The target is a DUF86 domain-containing protein from Geminocystaceae.

Target sequence: MLDERIILRKFQKQKEYLVNLKVYENLDYETFINDQVIQLAIERLLQLTIEVALDVNRYLFKSLRIKQPEENAESFIKLAQLKILDDDLALRLKESGKMRNLLVHLYEIIEPPFVHSAIKETLRDYPLYQRQILNYLDTLNTLEN

Starting antibody Fv, with each chain numbered sequentially: VH: QVQLQESGPGLVKPSETLSLTCTVSGFSVSKNPFHWVRQAPGKGLEWLGVIYGDGKANYNTPFTSRLTISVDTSKNQFSLKLSSVTAADTAVYYCARLGLSNPGHWGQGTLVTVSS VL: EIVLTQSPDFQSVTPKEKVTITCRASQSVDYNFHWYQQKPDQSPKLLIKHVDDLQSGIPSRFSGSGSGTDFTLTINSLEAEDAATYYCQQYVGGITTFGQGTKLEIK

Folding the sequences together gives this model.
């Protein structure tokens, strides 16, 4: 049975990560490339933000009794096929899920321009993701019955 | 764009039943929950309950014995009946959309006065 | 049931000053927490949804913050038009509660 409070708690945490990431919204590339501590902080915030969404996707599929996609990033496309996410948003989030796969591997190096550009993309797209998931939850009679 | 409009009598006698209807446009009452809220003169907002498209309702605890909220999906309307009213039930009654993603849509409100 | 307690109940404020209104929940409240403004003879108007998401058309002097049991509405430079009553609201699973309200007046 789907419990919307599980998703709301995850979204509160994701908002905390997005608030922290927003500190870097206007960080110029020169400053970014010359400060490894800032790079690591941004990479971690990006990873955590994306992981919350992947966790929510898994919870939704489990609650709806739908087979999980083999690749985590394909979960966004599956949600679009179910008409829970807009197609354009799902495609952008899939790319962010691929970035998360690289971020979690020790010793993997991601091109700094890619990480830097992801700041604004993440701040744009994950609030939209939350809104579309909440729109979907509003259509369900998930309360006590 | 969501629009809500309350309708019903503005004067109700004590011990009788207060009856109001909310007409909704922009959203379907068959798929989305809607709420009743009231505000006594000079007082704060008091949530009364919510109705779902399948006809199930949740009520604020003090009202469970007197309040019925129902839905008419063919007219895209939902309604409120509050029985055994007293002067304490005099208030502006609002219908509202207070959902997870689209909160903050309110009707203009209708004053209902309970008086002999 | 979650009780929301606002503070202060009433405040008289000089224009251009910073105003802080707090809302304390009796239990931890998730994400779905909102602030409304209500002027006399008007319906409540949504200012901020989901703790800190400022609504379109609302001046940037308004902001929200908080988590858990403690939430804050801030007006960073009060304008005369901000004289109103402010309410916090939480909504989980089709059950909602409102704070008791905070009335702001302009000196």
């Amino acid at each position: 049975m789907l419990d919307e409070r599980i998703i709301l708690r995850k979204f509160q945490k994701q908002k905390e990560y997005l608030v922290n990431l927003k500190v870097y919204e206007n960080l110029d590339y020169e400053t970014f490339i010359n400060d490894q501590v800032i790079q690591l902080a941004i990479e971690r915030l990006l990873q955590l933000t994306i992981e919350v969404a992947l966790d929510v996707n898994r919870y939704l599929f489990k609650s709806l009794r739908i087979k999980q996609p083999e690749e985590n990033a394909e979960s966004f496309i599956k949600l679009a096929q179910l008409k829970i996410l807009d197609d354009d948003l799902a495609l952008r989030l899939k790319e962010s899920g691929k970035m998360r796969n690289l971020l979690v591997h020790l010793y993997e190096i991601i091109e700094p321009p890619f990480v830097h550009s992801a700041i604004k993309e993440t701040l744009r797209d994950y609030p939209l993701y939350q809104r579309q998931i909440l729109n979907y939850l509003d259509t369900l009679n998930t309360l006590e019955n | 764009q969501v629009q809500l409009q309350e309708s019903g009598p503005g004067l109700v006698k004590p011990s009788e039943t207060l009856s109001l209807t909310c007409t909704v446009s922009g959203f379907s009452v068959s798929k989305n929950p809607f709420h009743w809220v009231r505000q006594a003169p000079g007082k704060g907002l008091e949530w009364l309950g919510v109705i779902y498209g399948d006809g199930k309702a949740n009520y604020n605890t003090p009202f469970t014995s007197r309040l019925t909220i129902s839905v008419d999906t063919s007219k895209n309307q939902f309604s409120l009946k509050l029985s055994s009213v007293t002067a304490a039930d005099t208030a502006v009654y609002y219908c509202a959309r207070l959902g997870l993603s689209n909160p903050g849509h309110w009707g203009q409100g209708t004053l209902v006065t309970v008086s002999s | 049931e979650i009780v929301l307690t606002q503070s202060p109940d009433f405040q008289s404020v000089t224009p251009k000053e910073k105003v802080t209104i707090t809302c304390r929940a009796s239990q931890s409240v998730d994400y779905n927490f909102h602030w409304y403004q209500q002027k006399p003879d008007q319906s409540p108007k949504l200012l901020i949804k989901h703790v800190d998401d400022l609504q379109s058309g609302i001046p940037s002097r308004f902001s929200g913050s908080g988590s858990g049991t403690d939430f804050t509405l801030t007006i960073n430079s009060l304008e005369a038009e901000d004289a109103a009553t402010y309410y916090c609201q939480q909504y989980v699973g089709g059950i909602t509660t409102f704070g008791q309200g905070t009335k702001l007046e302009i000196k």

Every structure and binding effect described here is a computational prediction, not a measurement.

Step 1. What does heavy P33R + N58L, in CDR-H1 and CDR-H2, do to the starting design?

Result: It ranks far better and becomes the incumbent, the design on which further mutations are made. Where proline only grazed target D138, heavy R33 forms a salt bridge with target E4 and a hydrogen bond to the backbone of target L137. Heavy L58 settles against target L143. The charge pair, the hydrophobic contact or both may explain the gain.

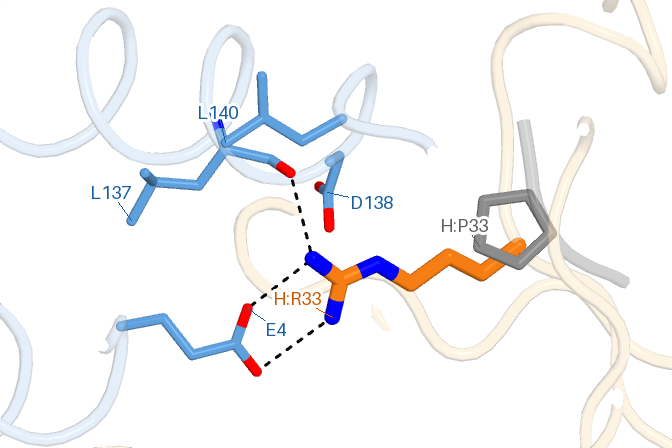
Heavy P33R, with the old side chain in gray, the new one in orange and target E4, L137, D138 and L140 in blue. The close-ups each come from a single predicted structure, whose polar contacts are dashed; the text goes by what most predictions agree on, which may be fewer bonds.

Step 2. How does light H50F + V92D, in CDR-L2 and CDR-L3, compare with the incumbent?

Result: It underperforms in silico and is dropped. Light F50 rests against target L134, but light Y31 loses its packing with target Q130 and L134, so one contact may come at the expense of others. Light D92, like the valine, only brushes target R5 and forms no salt bridge.

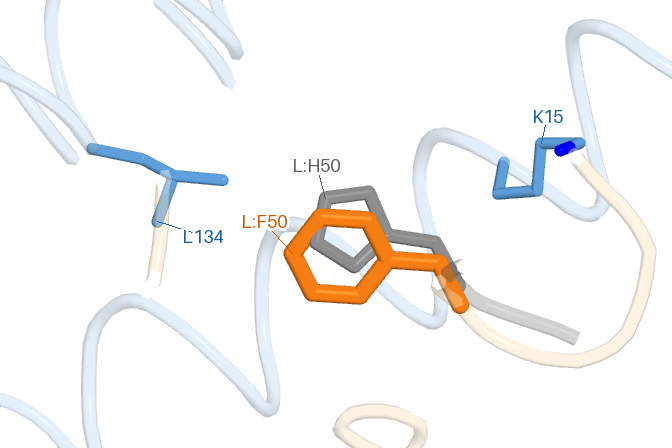
Light H50F with target K15 and L134.

Step 3. What follows from heavy Y52N + light Y31L + light V51I?

Result: The modelled interaction gets stronger, and all three mutations are kept. In CDR-H2, heavy N52 preserves the contact with target L143 and adds a hydrogen bond to the backbone of target N141, which heavy S30 now also engages. In CDR-L1, light L31 covers less of the target than tyrosine did but still meets target F11, Q12 and K15. Light I51 remains peripheral. The new bonds may be responsible, though no mutation is tested alone.

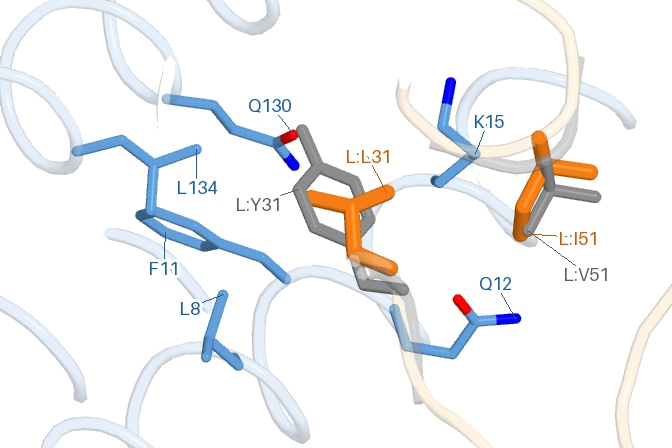
Light Y31L + V51I with target L8, F11, Q12, K15, Q130 and L134.

Step 4. How does CDR-H3 respond to heavy L100K + S101N?

Result: The pair is predicted to be strongly deleterious and is discarded. In the incumbent, heavy L100 lies against target L134, L137 and D138, while heavy S101 hydrogen-bonds to target N135 and D138. The variant cannot be placed reliably, so its contacts are unknown. Plausibly, a charge suits the leucine patch poorly, or asparagine is too large for the serine's place.

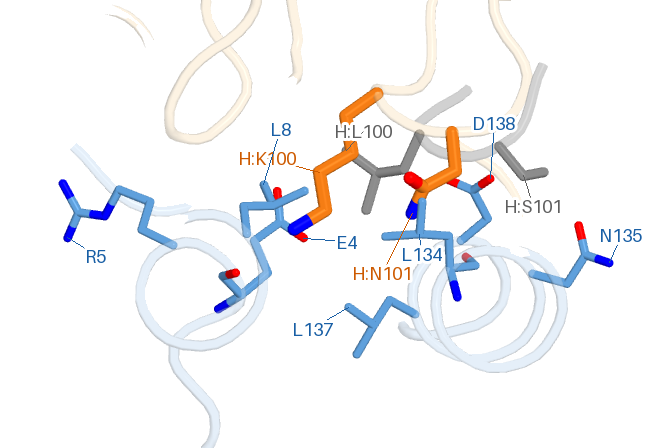
Heavy L100K + S101N laid onto the earlier design's pose, with target residues including L134, N135, L137 and D138.

Step 5. What is the effect of heavy V50F + N52L in CDR-H2?

Result: This variant ranks far worse, and the incumbent stays. Both new side chains still touch target L143, but leucine cannot make the hydrogen bond from heavy N52 to the target N141 backbone. Heavy S30 and R33 also lose polar contacts, which suggests that hydrophobic contact alone does not hold this target loop as well.

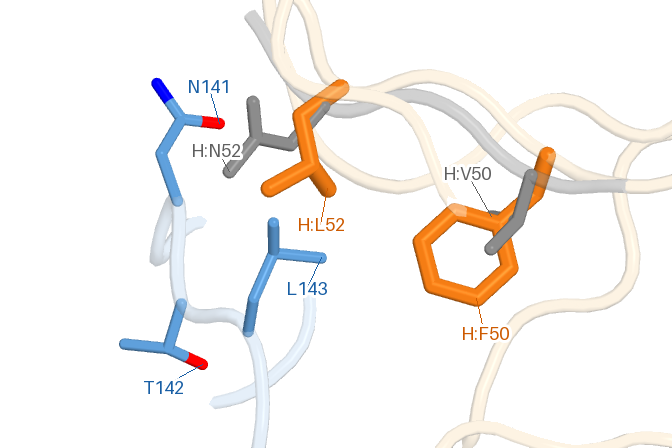
Heavy V50F + N52L with target N141, T142 and L143.

Step 6. Where does heavy R33T + heavy N52K + light D53Y rank?

Result: It ranks far worse and is set aside. Neither new heavy residue keeps a steady contact, so the salt bridges from heavy R33 to target E4 and D138 disappear, along with the bond from heavy N52 to target N141. The binder shifts position. Light Y53 engages target R131 where the aspartate paired with target K15, apparently too little to compensate.

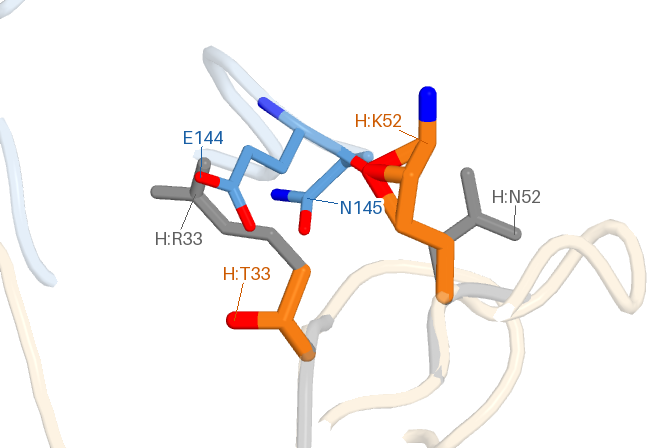
Heavy R33T + N52K with target E144 and N145, the old binder laid onto the new pose.

Step 7. What happens with heavy R33V + light L31I + light N32S?

Result: These mutations are expected to reduce affinity sharply, and none is kept. Heavy V33 touches target D138 and T139 but cannot form the arginine's salt bridges. In a shifted pose, light I31 meets target L8 instead of F11 and K15, and light S32 hardly reaches target L8. The missing arginine is a likely cause, although it is not isolated.

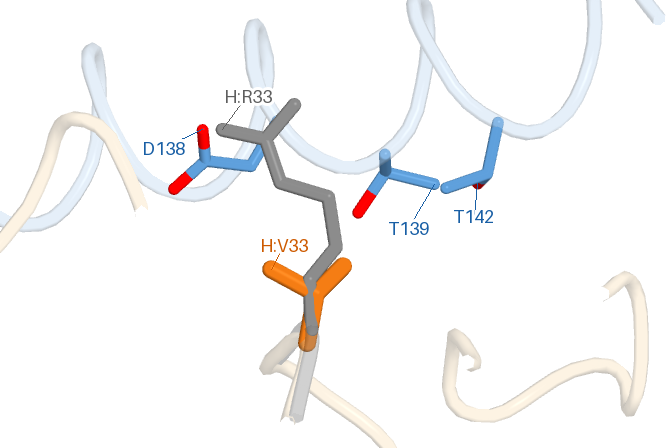
Heavy R33V with target D138, T139 and T142, the old binder laid onto the new pose.

Step 8. How does heavy N32I + heavy K56N + light L31Y fare?

Result: The modelled interaction gets much weaker, so the incumbent stands. Heavy K56 lay along target L143 and hydrogen-bonded to its backbone, whereas the shorter asparagine scarcely reaches it. Heavy I32 stays marginal, and heavy R97 loses its salt bridge with target D138. Light Y31 regains its broad footprint, a reminder that wider contact at one position need not improve the whole design.

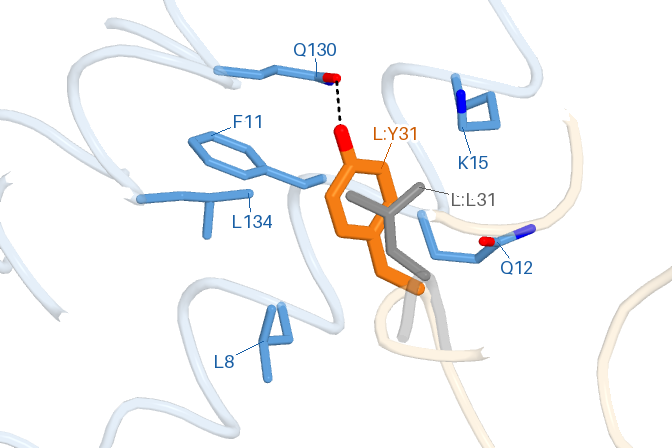
Light L31Y with target L8, F11, Q12, K15, Q130 and L134.

Step 9. What does light D30G + V92L + I95R do in CDR-L1 and CDR-L3?

Result: The set is predicted to be beneficial and gives the new incumbent. Light G30 hydrogen-bonds through its backbone to target Q12, and light L31 gains a main-chain bond with target L8, perhaps because glycine lets the loop sit closer to the helix. The longer light L92 reaches target R5 and L8, while light R95 makes no stable contact. The gain comes despite losing the bond from heavy N52 to target N141 and the salt bridge from heavy R97 to target D138.

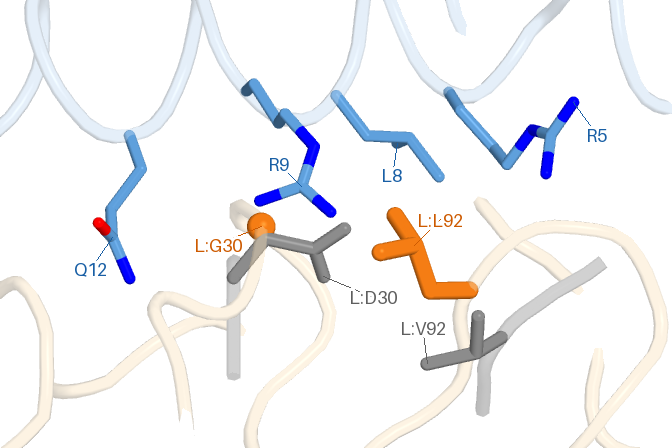
Light D30G + V92L with target R5, L8, R9 and Q12.

Step 10. What is predicted for heavy K31H + light L31D?

Result: It underperforms by a wide margin in silico and is dropped. Light D31 gives up the leucine's packing against target F11, Q12 and K15 and its backbone bond with target L8. A short, charged side chain probably suits this partly nonpolar site poorly, even with target K15 nearby. Heavy H31 adds a contact with target T139 without rescuing the design.

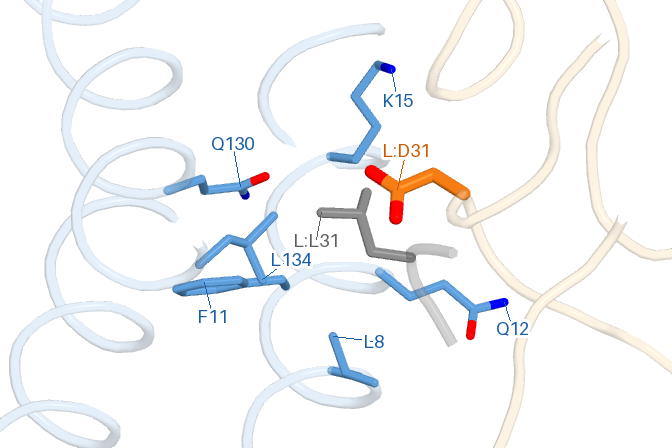
Light L31D with target L8, F11, Q12, K15, Q130 and L134.

Step 11. How does heavy N32S + R33V + K56S compare?

Result: It ranks far worse, leaving the incumbent in place. The salt bridge from heavy R33 to target E4 is gone, as is the bond from heavy N32 to the target D138 backbone. The binder moves, and heavy N52 and S56 meet target T142 rather than L143. As in steps 6 and 7, losing the arginine accompanies a changed pose, suggesting an anchoring role.

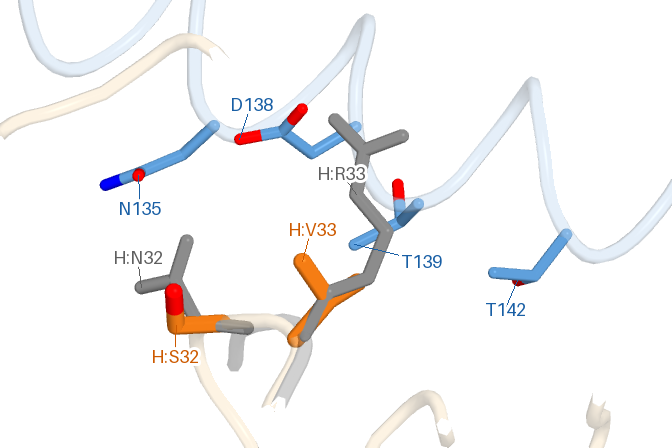
Heavy N32S + R33V with target N135, D138, T139 and T142, the old binder laid onto the new pose.

Step 12. What comes of heavy K31D + light N32S?

Result: The pair is predicted to be roughly neutral and is not adopted. Heavy position 31 only skims the target around N141 with either charge, which may explain its tolerance. Light S32 makes closer contact with target L8. Heavy N52 gains a hydrogen bond while heavy N32 and G53 lose theirs.

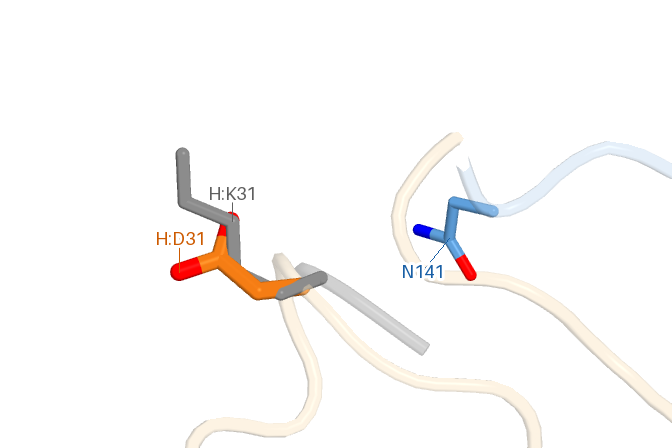
Heavy K31D with target N141.

Step 13. What about heavy K31D + N32S + G99R?

Result: It ranks about the same, and the incumbent is retained. Heavy R99 in CDR-H3 adds a salt bridge with target D138, and heavy S32 bonds through its backbone to target N141 where asparagine bonded to target D138. Heavy G53 loses its bond to target N141, so gains and losses may cancel.

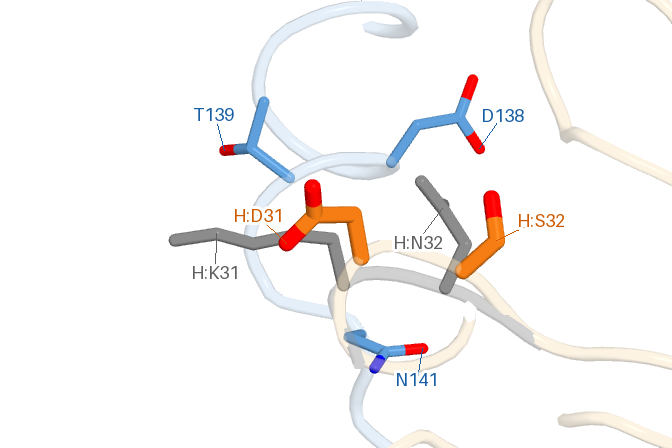
Heavy K31D + N32S with target D138, T139 and N141.

Step 14. How does light G30Y + L31I + L92I affect the design?

Result: It is expected to reduce affinity and is not kept. Light Y30 lies across target L8, R9 and Q12 but lacks the glycine's backbone bond to target Q12. Light I31 loses the main-chain bond with target L8, and light I92 retains only target R5. Added bulk seems a poor substitute for close backbone contact with this helix.

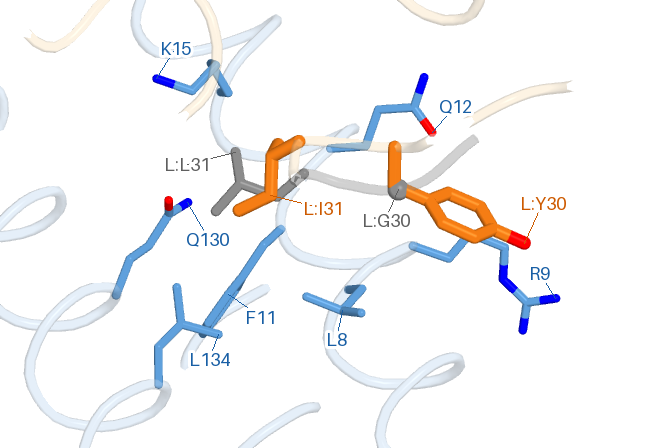
Light G30Y + L31I with target residues including L8, R9, F11, Q12 and K15.

Step 15. What is the outcome of heavy R33Y + D54Q?

Result: The modelled interaction gets far weaker, and the pair is rejected. Heavy Y33 leans on target N141, losing the arginine's salt bridge with target E4 and its contact with target L143. Heavy position 54 is marginal before and after, so the loss of the arginine is the likelier cause.

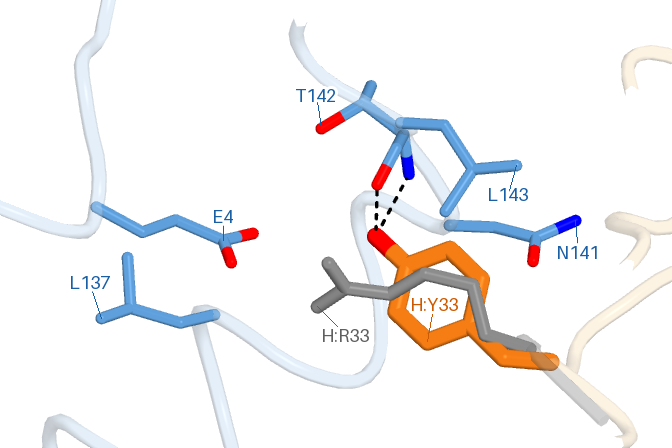
Heavy R33Y with target E4, L137, N141, T142 and L143.

Step 16. How does heavy K31L + K56M + N102L perform?

Result: The combination is predicted to be strongly deleterious and is discarded. Heavy M56 keeps little of the lysine's contact with target L143, and heavy N32 and G53 lose hydrogen bonds. Heavy L31 and L102 remain at the fringe, where their hydrophobic side chains find little to touch. These modest changes do not fully explain so large a drop.

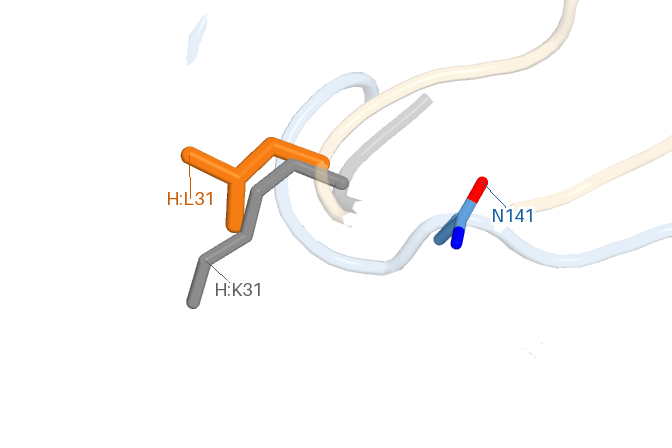
Heavy K31L with target N141.

Step 17. What happens with heavy G53A + heavy L58T + light G30K?

Result: The variant greatly underperforms in silico and is dropped. Heavy A53 loses the glycine's backbone bond to target N141, and heavy T58 no longer holds target L143. Light K30 gives up the bond to target Q12 and brings a positive charge near target R9, where repulsion is likely. Any of the three could contribute.

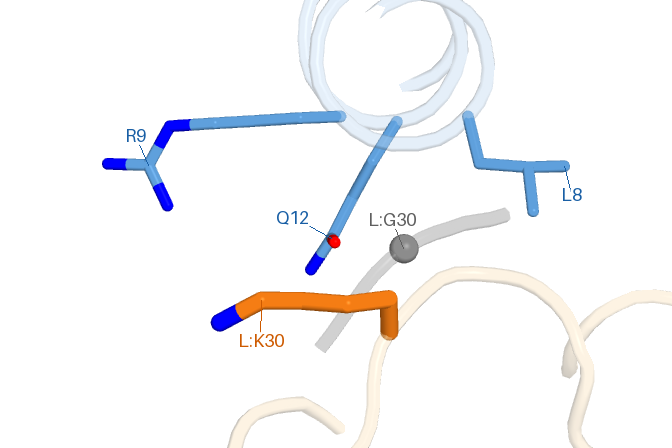
Light G30K with target L8, R9 and Q12.

The best design overall is the incumbent from step 9, which ranks far better than the start and has a confidently predicted interface. It carries heavy P33R + Y52N + N58L and light D30G + Y31L + V51I + V92L + I95R.

Final sequence: VH: QVQLQESGPGLVKPSETLSLTCTVSGFSVSKNRFHWVRQAPGKGLEWLGVINGDGKALYNTPFTSRLTISVDTSKNQFSLKLSSVTAADTAVYYCARLGLSNPGHWGQGTLVTVSS VL: EIVLTQSPDFQSVTPKEKVTITCRASQSVGLNFHWYQQKPDQSPKLLIKHIDDLQSGIPSRFSGSGSGTDFTLTINSLEAEDAATYYCQQYLGGRTTFGQGTKLEIK

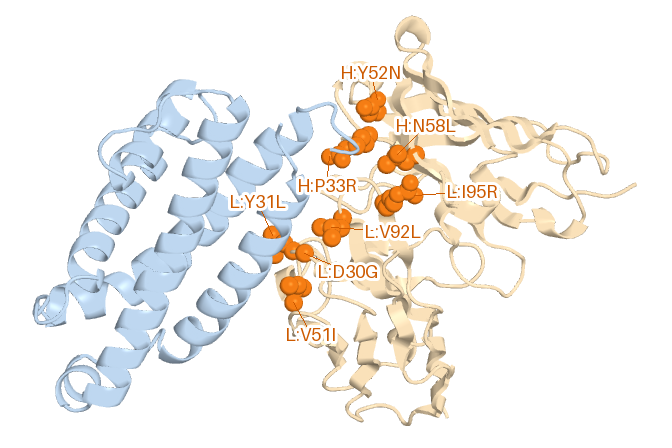
The whole final complex, with the target in pale blue, the binder in pale orange and side chains that differ from the start as orange spheres.

On the heavy chain, the predictions favor an arginine at position 33 that pairs with target E4. Every variant replacing it ranks far worse, though each also carries other mutations. They favor surrounding target L143 with heavy V50, N52, K56 and L58, while the backbones of heavy S30 and G53 bond to target N141. In CDR-H3, they favor hydrophobic heavy L100 against target L134 and L137, and small, polar heavy S101 beside target N135 and D138.

On the light chain, the predictions favor glycine at 30 and leucine at 31, whose backbones bond to target Q12 and L8, and leucine at 92 against target R5 and L8. Acidic light D52 pairs with target K15, though no step varies it.

The changes to avoid, judging from combined mutations, are charge at light 31 or heavy 100, bulky or positive side chains at light 30, replacement of heavy K56, and hydrophobic substitutions that cost hydrogen bonds to the target loop around N141.